# Design review: a minibinder against a Panagrolaimidae RING-type domain-containing protein

Target sequence, possibly a single domain of the protein: MPDCQLVTCGICYDEMEAKKGVATVECGHIFDKECMEQYVEHARQQIQMRYHDTDDEDRPQLEMRVPCPICRTPLEDDQFESPEKH

Starting binder, 69 residues: PREARRLLDRLLNEAGDDSPQIAAVTLNLRRIVNESDSAEEIIATLEAKRSRMPEEPAAVVQRVIDVLQ

Structure prediction before any mutation:
């Protein structure tokens, strides 16, 4: 059994086993899966509301990707990886 | 706890795109407040978290604690 690695969530700042976390591929920040899923769901809803409230001619300018909570880097869908090390 | 929930809902609306960190923290705090009916249990949990957080999200946590007291 590999050594248990502890990581800290960038949202709730709790320590957790690495297997309970995700890391963003784009910027490498680490979050508890539950915290990140809840944030992403909320952020996607806000993005959809903005899209619906935006005139068609302005919609191509909107950022539709969810920003990282730490650095605001736009996150691609399904680009999360385990924070575990080799 | 209902007053804390209303505060968190308001802060979530205000956080928007300008502060995704605060939005994420506010959602986590809302989950914590919703999971317990005991204000004392919630306060103890939040006090422990505040010491580990940066100043800006720690201030949000403190506001929730103040409402619960």
């Amino acid at each position: 059994m590999p050594d248990c690695q502890l990581v800290t969530c960038g949202i709730c700042y709790d320590e957790m086993e690495a297997k309970k976390g995700v890391a963003t591929v784009e910027c490498g920040h680490i979050f508890d899966k539950e915290c990140m899923e809840q944030y992403v769901e909320h952020a996607r809803q806000q993005i959809q509301m903005r899209y619906h409230d935006t005139d068609d001619e302005d919609r191509p300018q909107l950022e539709m990707r969810v920003p990282c909570p730490i650095c605001r880097t736009p996150l691609e869908d399904d680009q999360f990886e385990s924070p575990e090390k080799h | 706890p209902r007053e804390a929930r209303r505060l968190l809902d308001r802060l979530l609306n205000e956080a928007g795109d300008d502060s995704p960190q605060i939005a994420a923290v506010t959602l986590n705090l809302r989950r914590i407040v919703n999971e317990s009916d005991s204000a004392e249990e919630i306060i103890a949990t939040l006090e422990a978290k505040r010491s580990r957080m940066p100043e800006e999200p720690a201030a949000v946590v403190q506001r929730v604690i103040d409402v619960l007291q």

The site had three parts. A target helix presented Glu34, Gln38, Tyr39, His42, Gln46 and Arg50. Target loops supplied the nonpolar Ile11, Pro67 and Pro69, along with Arg72. Target Cys12 led into a strand bearing Tyr13 and Asp14. The binder's second helix lay against the helix and loops, while its third helix and the following loop met the strand.

Every structure and outcome here was computed, with no measured affinity behind it. Each step mutated the reference, meaning the best design up to that point, and was compared with it.

## The rim of the interface

Step 1 put arginine in place of binder Ala48; relative to the reference, predicted binding was essentially unchanged. Neither residue made a stable target contact from this third-helix position, and binder Arg52 lost its hydrogen bond to the backbone of target Tyr13. The starting design remained the reference.

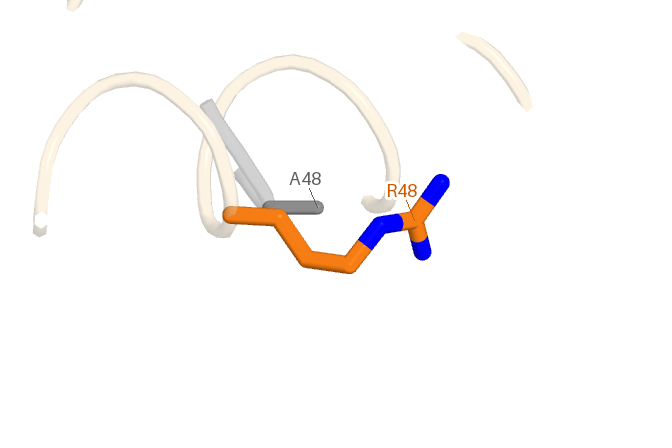
Arginine (orange) in place of binder Ala48 (gray); target residues, blue in the close-ups, were too distant to draw here. The close-ups each come from a single predicted structure, whose polar contacts are dashed; a bond that most other predictions lack is treated as absent in the text.

Step 2 combined glutamate in place of binder Asp17, arginine in place of Glu35 and arginine in place of Ala48, for a predicted improvement on the reference. None of the new residues held a target contact. Loop position 17 lost its salt bridge to target Arg50, and binder Leu12, Asp18 and Pro20 lost contacts with target His42, Arg72 and Tyr39, respectively. The contacts therefore did not explain the gain. All three mutations were carried forward.

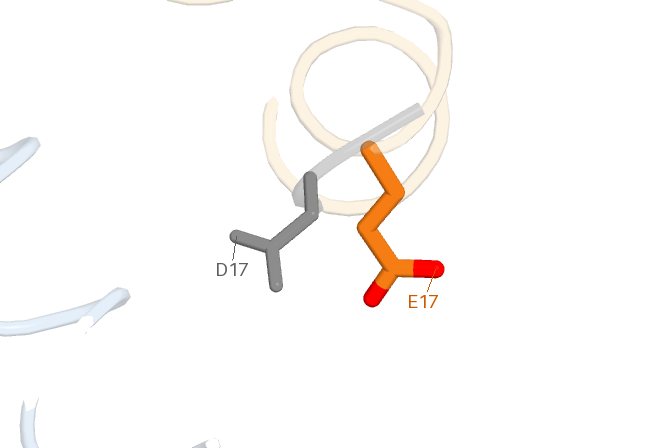
Glutamate in place of binder Asp17, with the old binder laid onto the new pose and no target residue near enough to draw.

## The central helix and the strand contacts

In step 3, the binder bearing asparagine in place of Gln21, threonine in place of Ala23 and leucine in place of Val33 was predicted to engage the target less tightly than the reference. All three sat in the second helix. Asn21 kept the backbone hydrogen bond with target Pro69 but lost glutamine's bond to target Tyr13, perhaps because its side chain was shorter. Thr23 gained packing against target Tyr39, and Leu33 made no lasting contact. The lost bond was a possible cause, though no mutation was isolated. The set was dropped.

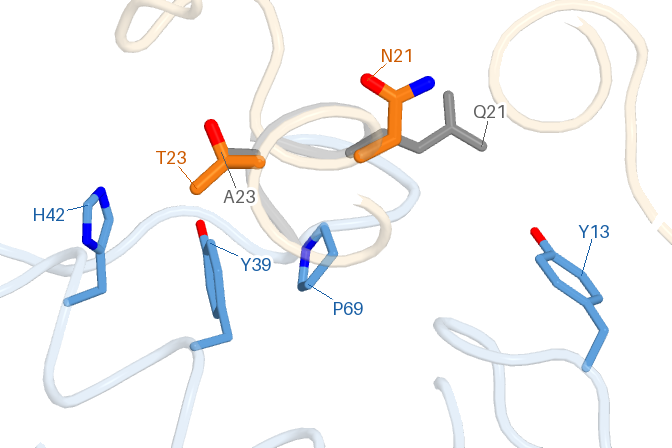
Asparagine in place of binder Gln21 and threonine in place of Ala23, with target Tyr13, Tyr39, His42 and Pro69.

Step 4 put arginine in place of binder Lys49; predicted binding deteriorated sharply relative to the reference. From the third helix, lysine had formed a salt bridge with target Asp14 and a hydrogen bond to the backbone of target Cys12. The variant could not be placed reliably on the target and was set aside. Keeping the positive charge was apparently not enough in this sequence background.

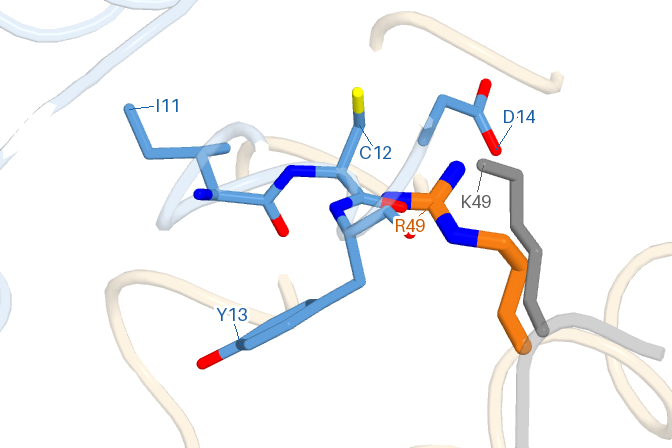
Arginine in place of binder Lys49, laid onto the earlier pose beside target Ile11, Cys12, Tyr13 and Asp14.

Step 5 brought tyrosine in place of binder Ser19, leucine in place of Ala24 and glutamine in place of Leu27, a large predicted regression from the reference. Ser19 had only grazed target Arg72, but Ala24 had nestled against target Ile11, Tyr39 and Pro69, and Leu27 against target Gln38, Tyr39 and His42. No dependable complex emerged. Leucine may have overfilled the space that alanine occupied, although the other mutations could have contributed. None was kept.

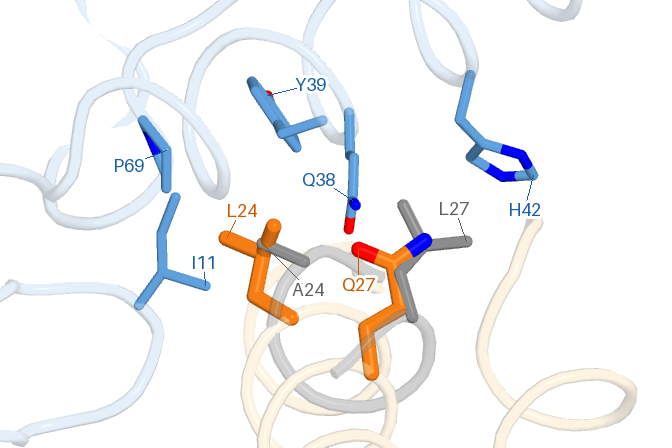
Leucine in place of binder Ala24 and glutamine in place of Leu27, with target Ile11, Gln38, Tyr39, His42 and Pro69.

In step 6, the binder with methionine in place of Pro1, threonine in place of Ala23 and arginine in place of Lys49 was predicted to bind more tightly than the reference. Met1 had no stable target contact. Thr23 reached target Tyr39, which alanine had not, and Arg49 lay against target Cys12 and Asp14 while preserving the salt bridge. Binder Leu12, Asp18 and Pro20 recovered the contacts lost in step 2.

Since Arg49 alone had fared badly, its effect seemed to depend on its companions. Thr23 may have steadied the central helix enough to accommodate it, but that was not tested separately. All three mutations joined the reference.

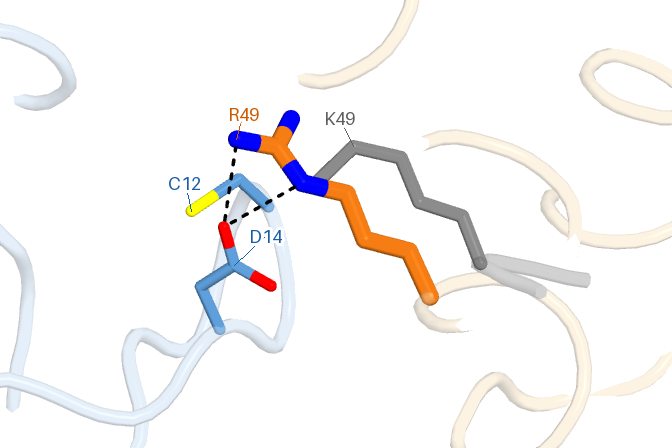
Arginine in place of binder Lys49, with target Cys12 and Asp14.

Step 7 put isoleucine in place of binder Thr45; predicted binding stayed about level with the reference. Neither residue engaged the target from this third-helix position, so the added hydrophobic surface presumably had nothing to cover. Threonine stayed.

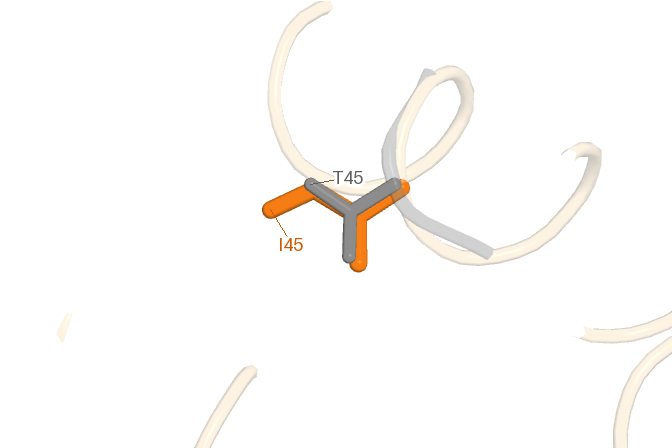
Isoleucine in place of binder Thr45, with no target residue close enough to draw.

Step 8 combined asparagine in place of binder Gln21, aspartate in place of Asn34 and serine in place of Ala39, with no appreciable predicted change from the reference. Positions 34 and 39 lacked stable target contacts before and after. Unlike in step 3, Gln21 now held only its backbone hydrogen bond with target Pro69, which asparagine preserved. This may explain why shortening it was tolerated here. The reference stood.

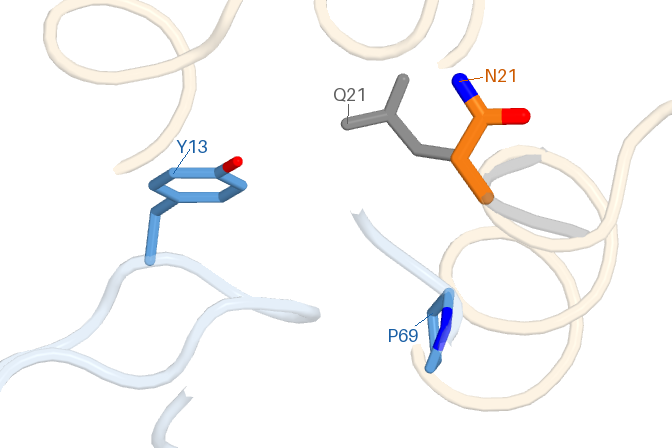
Asparagine in place of binder Gln21, with target Tyr13 and Pro69.

## The packing face of the second helix

In step 9, the binder bearing glutamate in place of Asp18, glutamine in place of Leu27 and tryptophan in place of Arg31 was predicted to hold the target less tightly than the reference. Glu18 kept the backbone hydrogen bond to target Arg72, and Gln27 still met target Gln38 and His42. Trp31 retained packing against target Gln38 but lost the packing and salt bridge with target Glu34. Losing that charge pair, or partly burying a polar amide at position 27, could have accounted for the decline. The mutations were discarded.

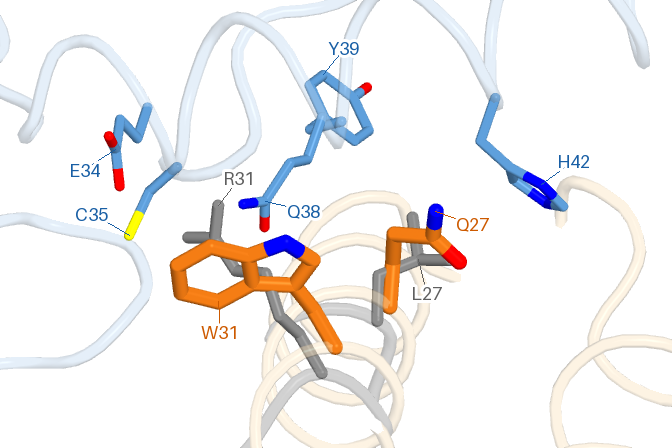
Tryptophan in place of binder Arg31 and glutamine in place of Leu27, with target Glu34, Gln38, Tyr39 and His42.

Step 10 put leucine in place of binder Val25, tyrosine in place of Leu27 and lysine in place of Arg31; predicted binding fell far below the reference. Position 25 still only brushed target Ile11, and Tyr27 still met target Gln38 and His42. Lys31 kept the salt bridge to target Glu34 without arginine's packing. Binder Leu12 and Thr23 lost their hold on target His42 and Tyr39, respectively, suggesting that added bulk had disturbed the fit. Nothing was carried forward.

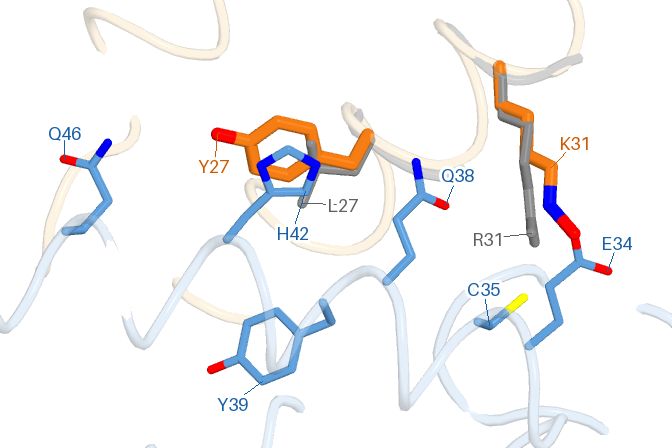
Tyrosine in place of binder Leu27 and lysine in place of Arg31, with target Glu34, Gln38, Tyr39, His42 and Gln46.

Step 11 brought isoleucine in place of binder Pro20, alanine in place of Val25 and valine in place of Arg49, a steep predicted regression from the reference. Pro20 had rested against target Tyr39, Pro67 and Arg72, while Val25 had scarcely reached the target. Valine could not reproduce the salt bridge from Arg49 to target Asp14. Two anchors were thus altered together, but the variant's placement was too uncertain to show which mattered. It was not kept.

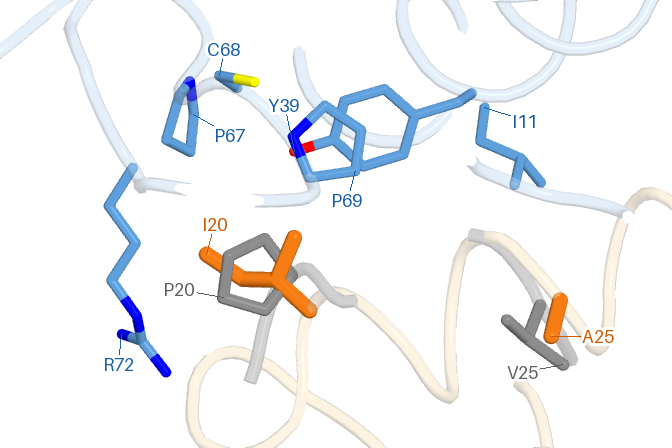
Isoleucine in place of binder Pro20 and alanine in place of Val25, with target Ile11, Tyr39, Pro67, Pro69 and Arg72.

## The binder's loops and the flanks of the central helix

In step 12, the binder with arginine in place of Ser19 was predicted to engage the target more tightly than the reference. Like serine, Arg19 only skimmed target Arg72. The new contacts arose nearby in the same loop: binder Gly16 formed a backbone hydrogen bond to target Gln46, and binder Glu17 settled against that residue too. This single mutation earned the gain, probably indirectly by shifting the loop, and was carried forward.

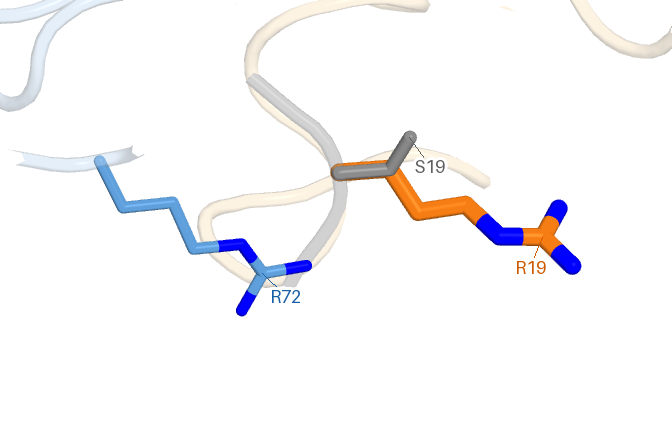
Arginine in place of binder Ser19, with target Arg72.

Step 13 put valine in place of binder Thr26; relative to the reference, predicted binding was much the same. The swap exchanged a hydroxyl for a methyl group at a second-helix position where neither residue held the target. It was not adopted.

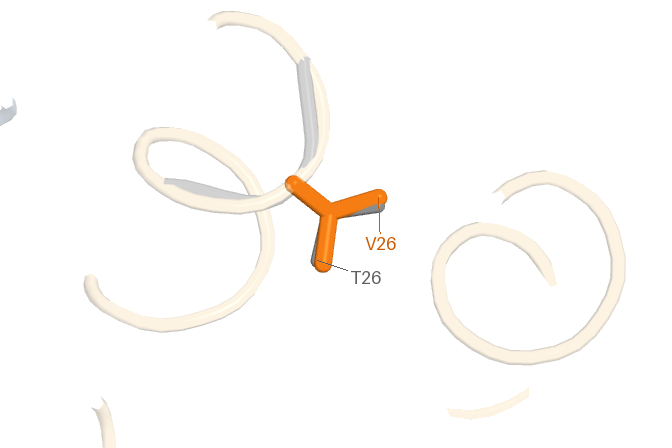
Valine in place of binder Thr26, with no target residue within drawing range.

Step 14 combined asparagine in place of binder Gln21, valine in place of Thr26 and arginine in place of Glu55, with no real predicted change from the reference. Asn21 again kept the backbone bond with target Pro69. Position 26 and fourth-helix position 55 had no persistent target contacts, which probably made even a charge reversal tolerable. The reference was retained.

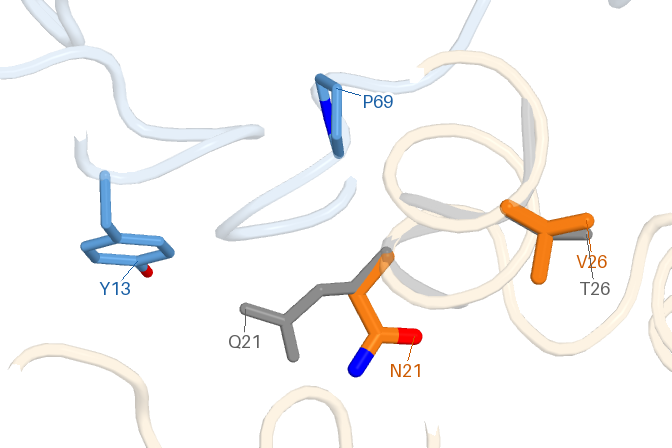
Asparagine in place of binder Gln21 and valine in place of Thr26, with target Tyr13 and Pro69.

In step 15, the binder bearing asparagine in place of Thr23 was predicted to bind less tightly than the reference. Threonine had leaned on target Tyr39, whereas asparagine met target His42. The loop contacts also shifted: the backbone bond to target Gln46 passed from binder Gly16 to Ala15, and binder Glu17 reached target Ile47. Threonine's methyl group likely suited the aromatic ring better than a polar amide did, and Thr23 stayed.

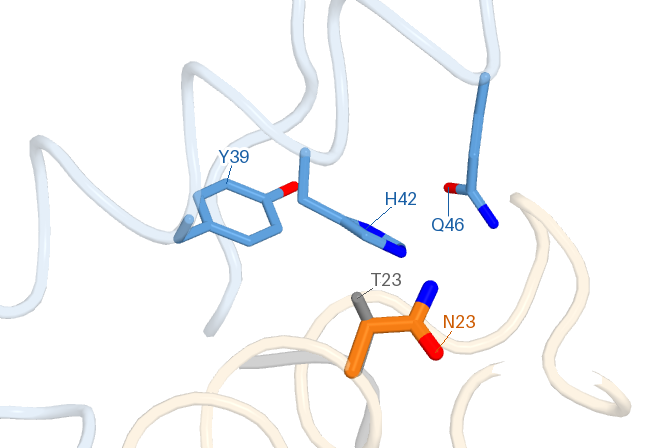
Asparagine in place of binder Thr23, with target Tyr39, His42 and Gln46.

Step 16 put aspartate in place of binder Asn34; predicted binding remained close to the reference. This second-helix position made no stable target contact either way. Neighbouring binder Arg35 gained a salt bridge to target Glu34 without evident benefit, and the mutation was left out.

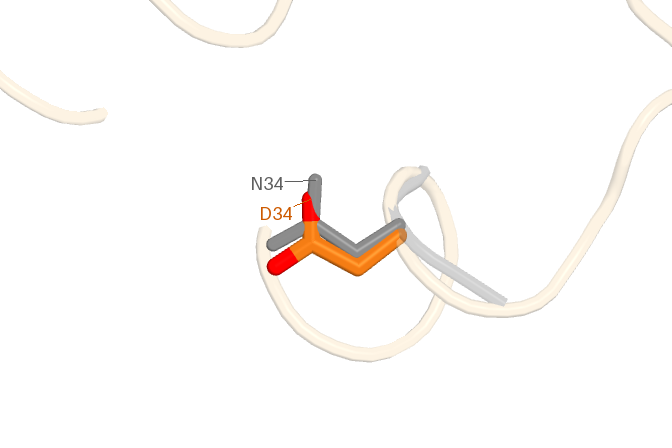
Aspartate in place of binder Asn34, with no target residue near enough to show.

Step 17 brought aspartate in place of binder Gln21, alanine in place of Leu27 and leucine in place of Pro54, a large predicted regression from the reference. Gln21 had bonded to the backbone of target Pro69, Leu27 had covered target Gln38 and His42, and loop residue Pro54 had rested on target Tyr13. The variant found no reliable binding position. A charge beside the nonpolar loops, lost packing at position 27 or a loosened binder loop were all plausible causes. The set was dropped.

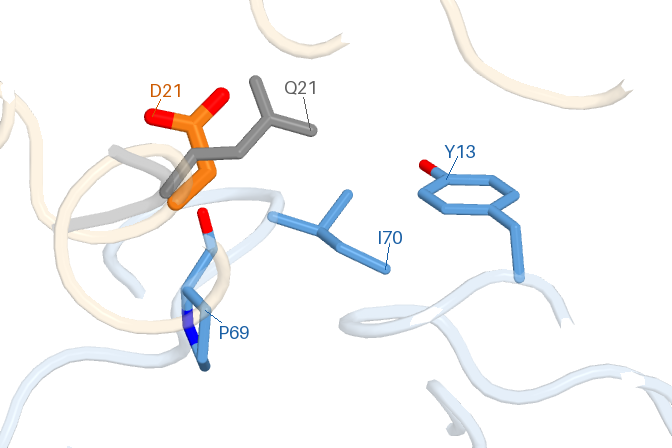
Aspartate in place of binder Gln21, laid onto the earlier pose beside target Tyr13, Pro69 and Ile70.

## The interface as a whole

The best design came from step 12 and was predicted to bind far better than the start, with a confidently modelled interface. Its new residues were Met1, Glu17, Arg19, Thr23, Arg35, Arg48 and Arg49.

Final binder: MREARRLLDRLLNEAGEDRPQITAVTLNLRRIVNRSDSAEEIIATLERRRSRMPEEPAAVVQRVIDVLQ

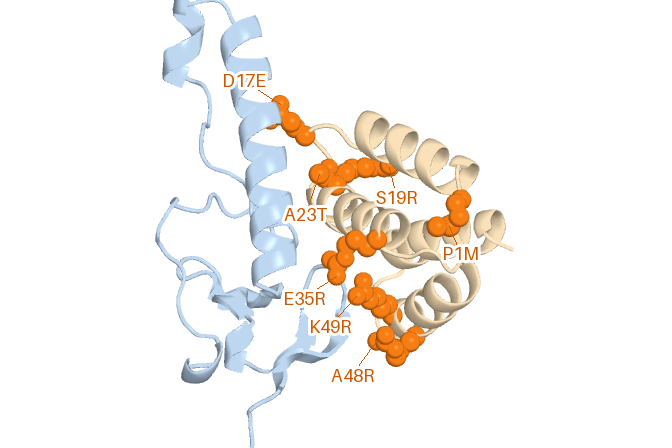
The final complex, with the target pale blue, the binder pale orange and side chains that differ from the start as orange spheres.

The predictions favored a closely fitted second helix: binder Pro20, Thr23 and a small Ala24 around target Tyr39, Leu27 against target Gln38 and His42, and Arg31 paired with target Glu34. Binder position 21 bonded through its backbone and tolerated asparagine in the later backgrounds. At the strand, the favored design offered positive charge to target Asp14 through Arg48 and Arg49, and covered target Tyr13 with Arg52, Met53 and Pro54. Binder Arg19 appeared to help its loop reach target Gln46.

The predictions disfavored asparagine at binder position 23, and arginine at 49 when introduced alone. Every variant that replaced binder Pro20, Ala24, Val25, Leu27, Arg31 or Pro54 also lost ground, though always with other mutations present. On that evidence, this target favored compact, largely nonpolar side chains at the centre, with no bulky additions there, and positive partners for its acidic residues on either side.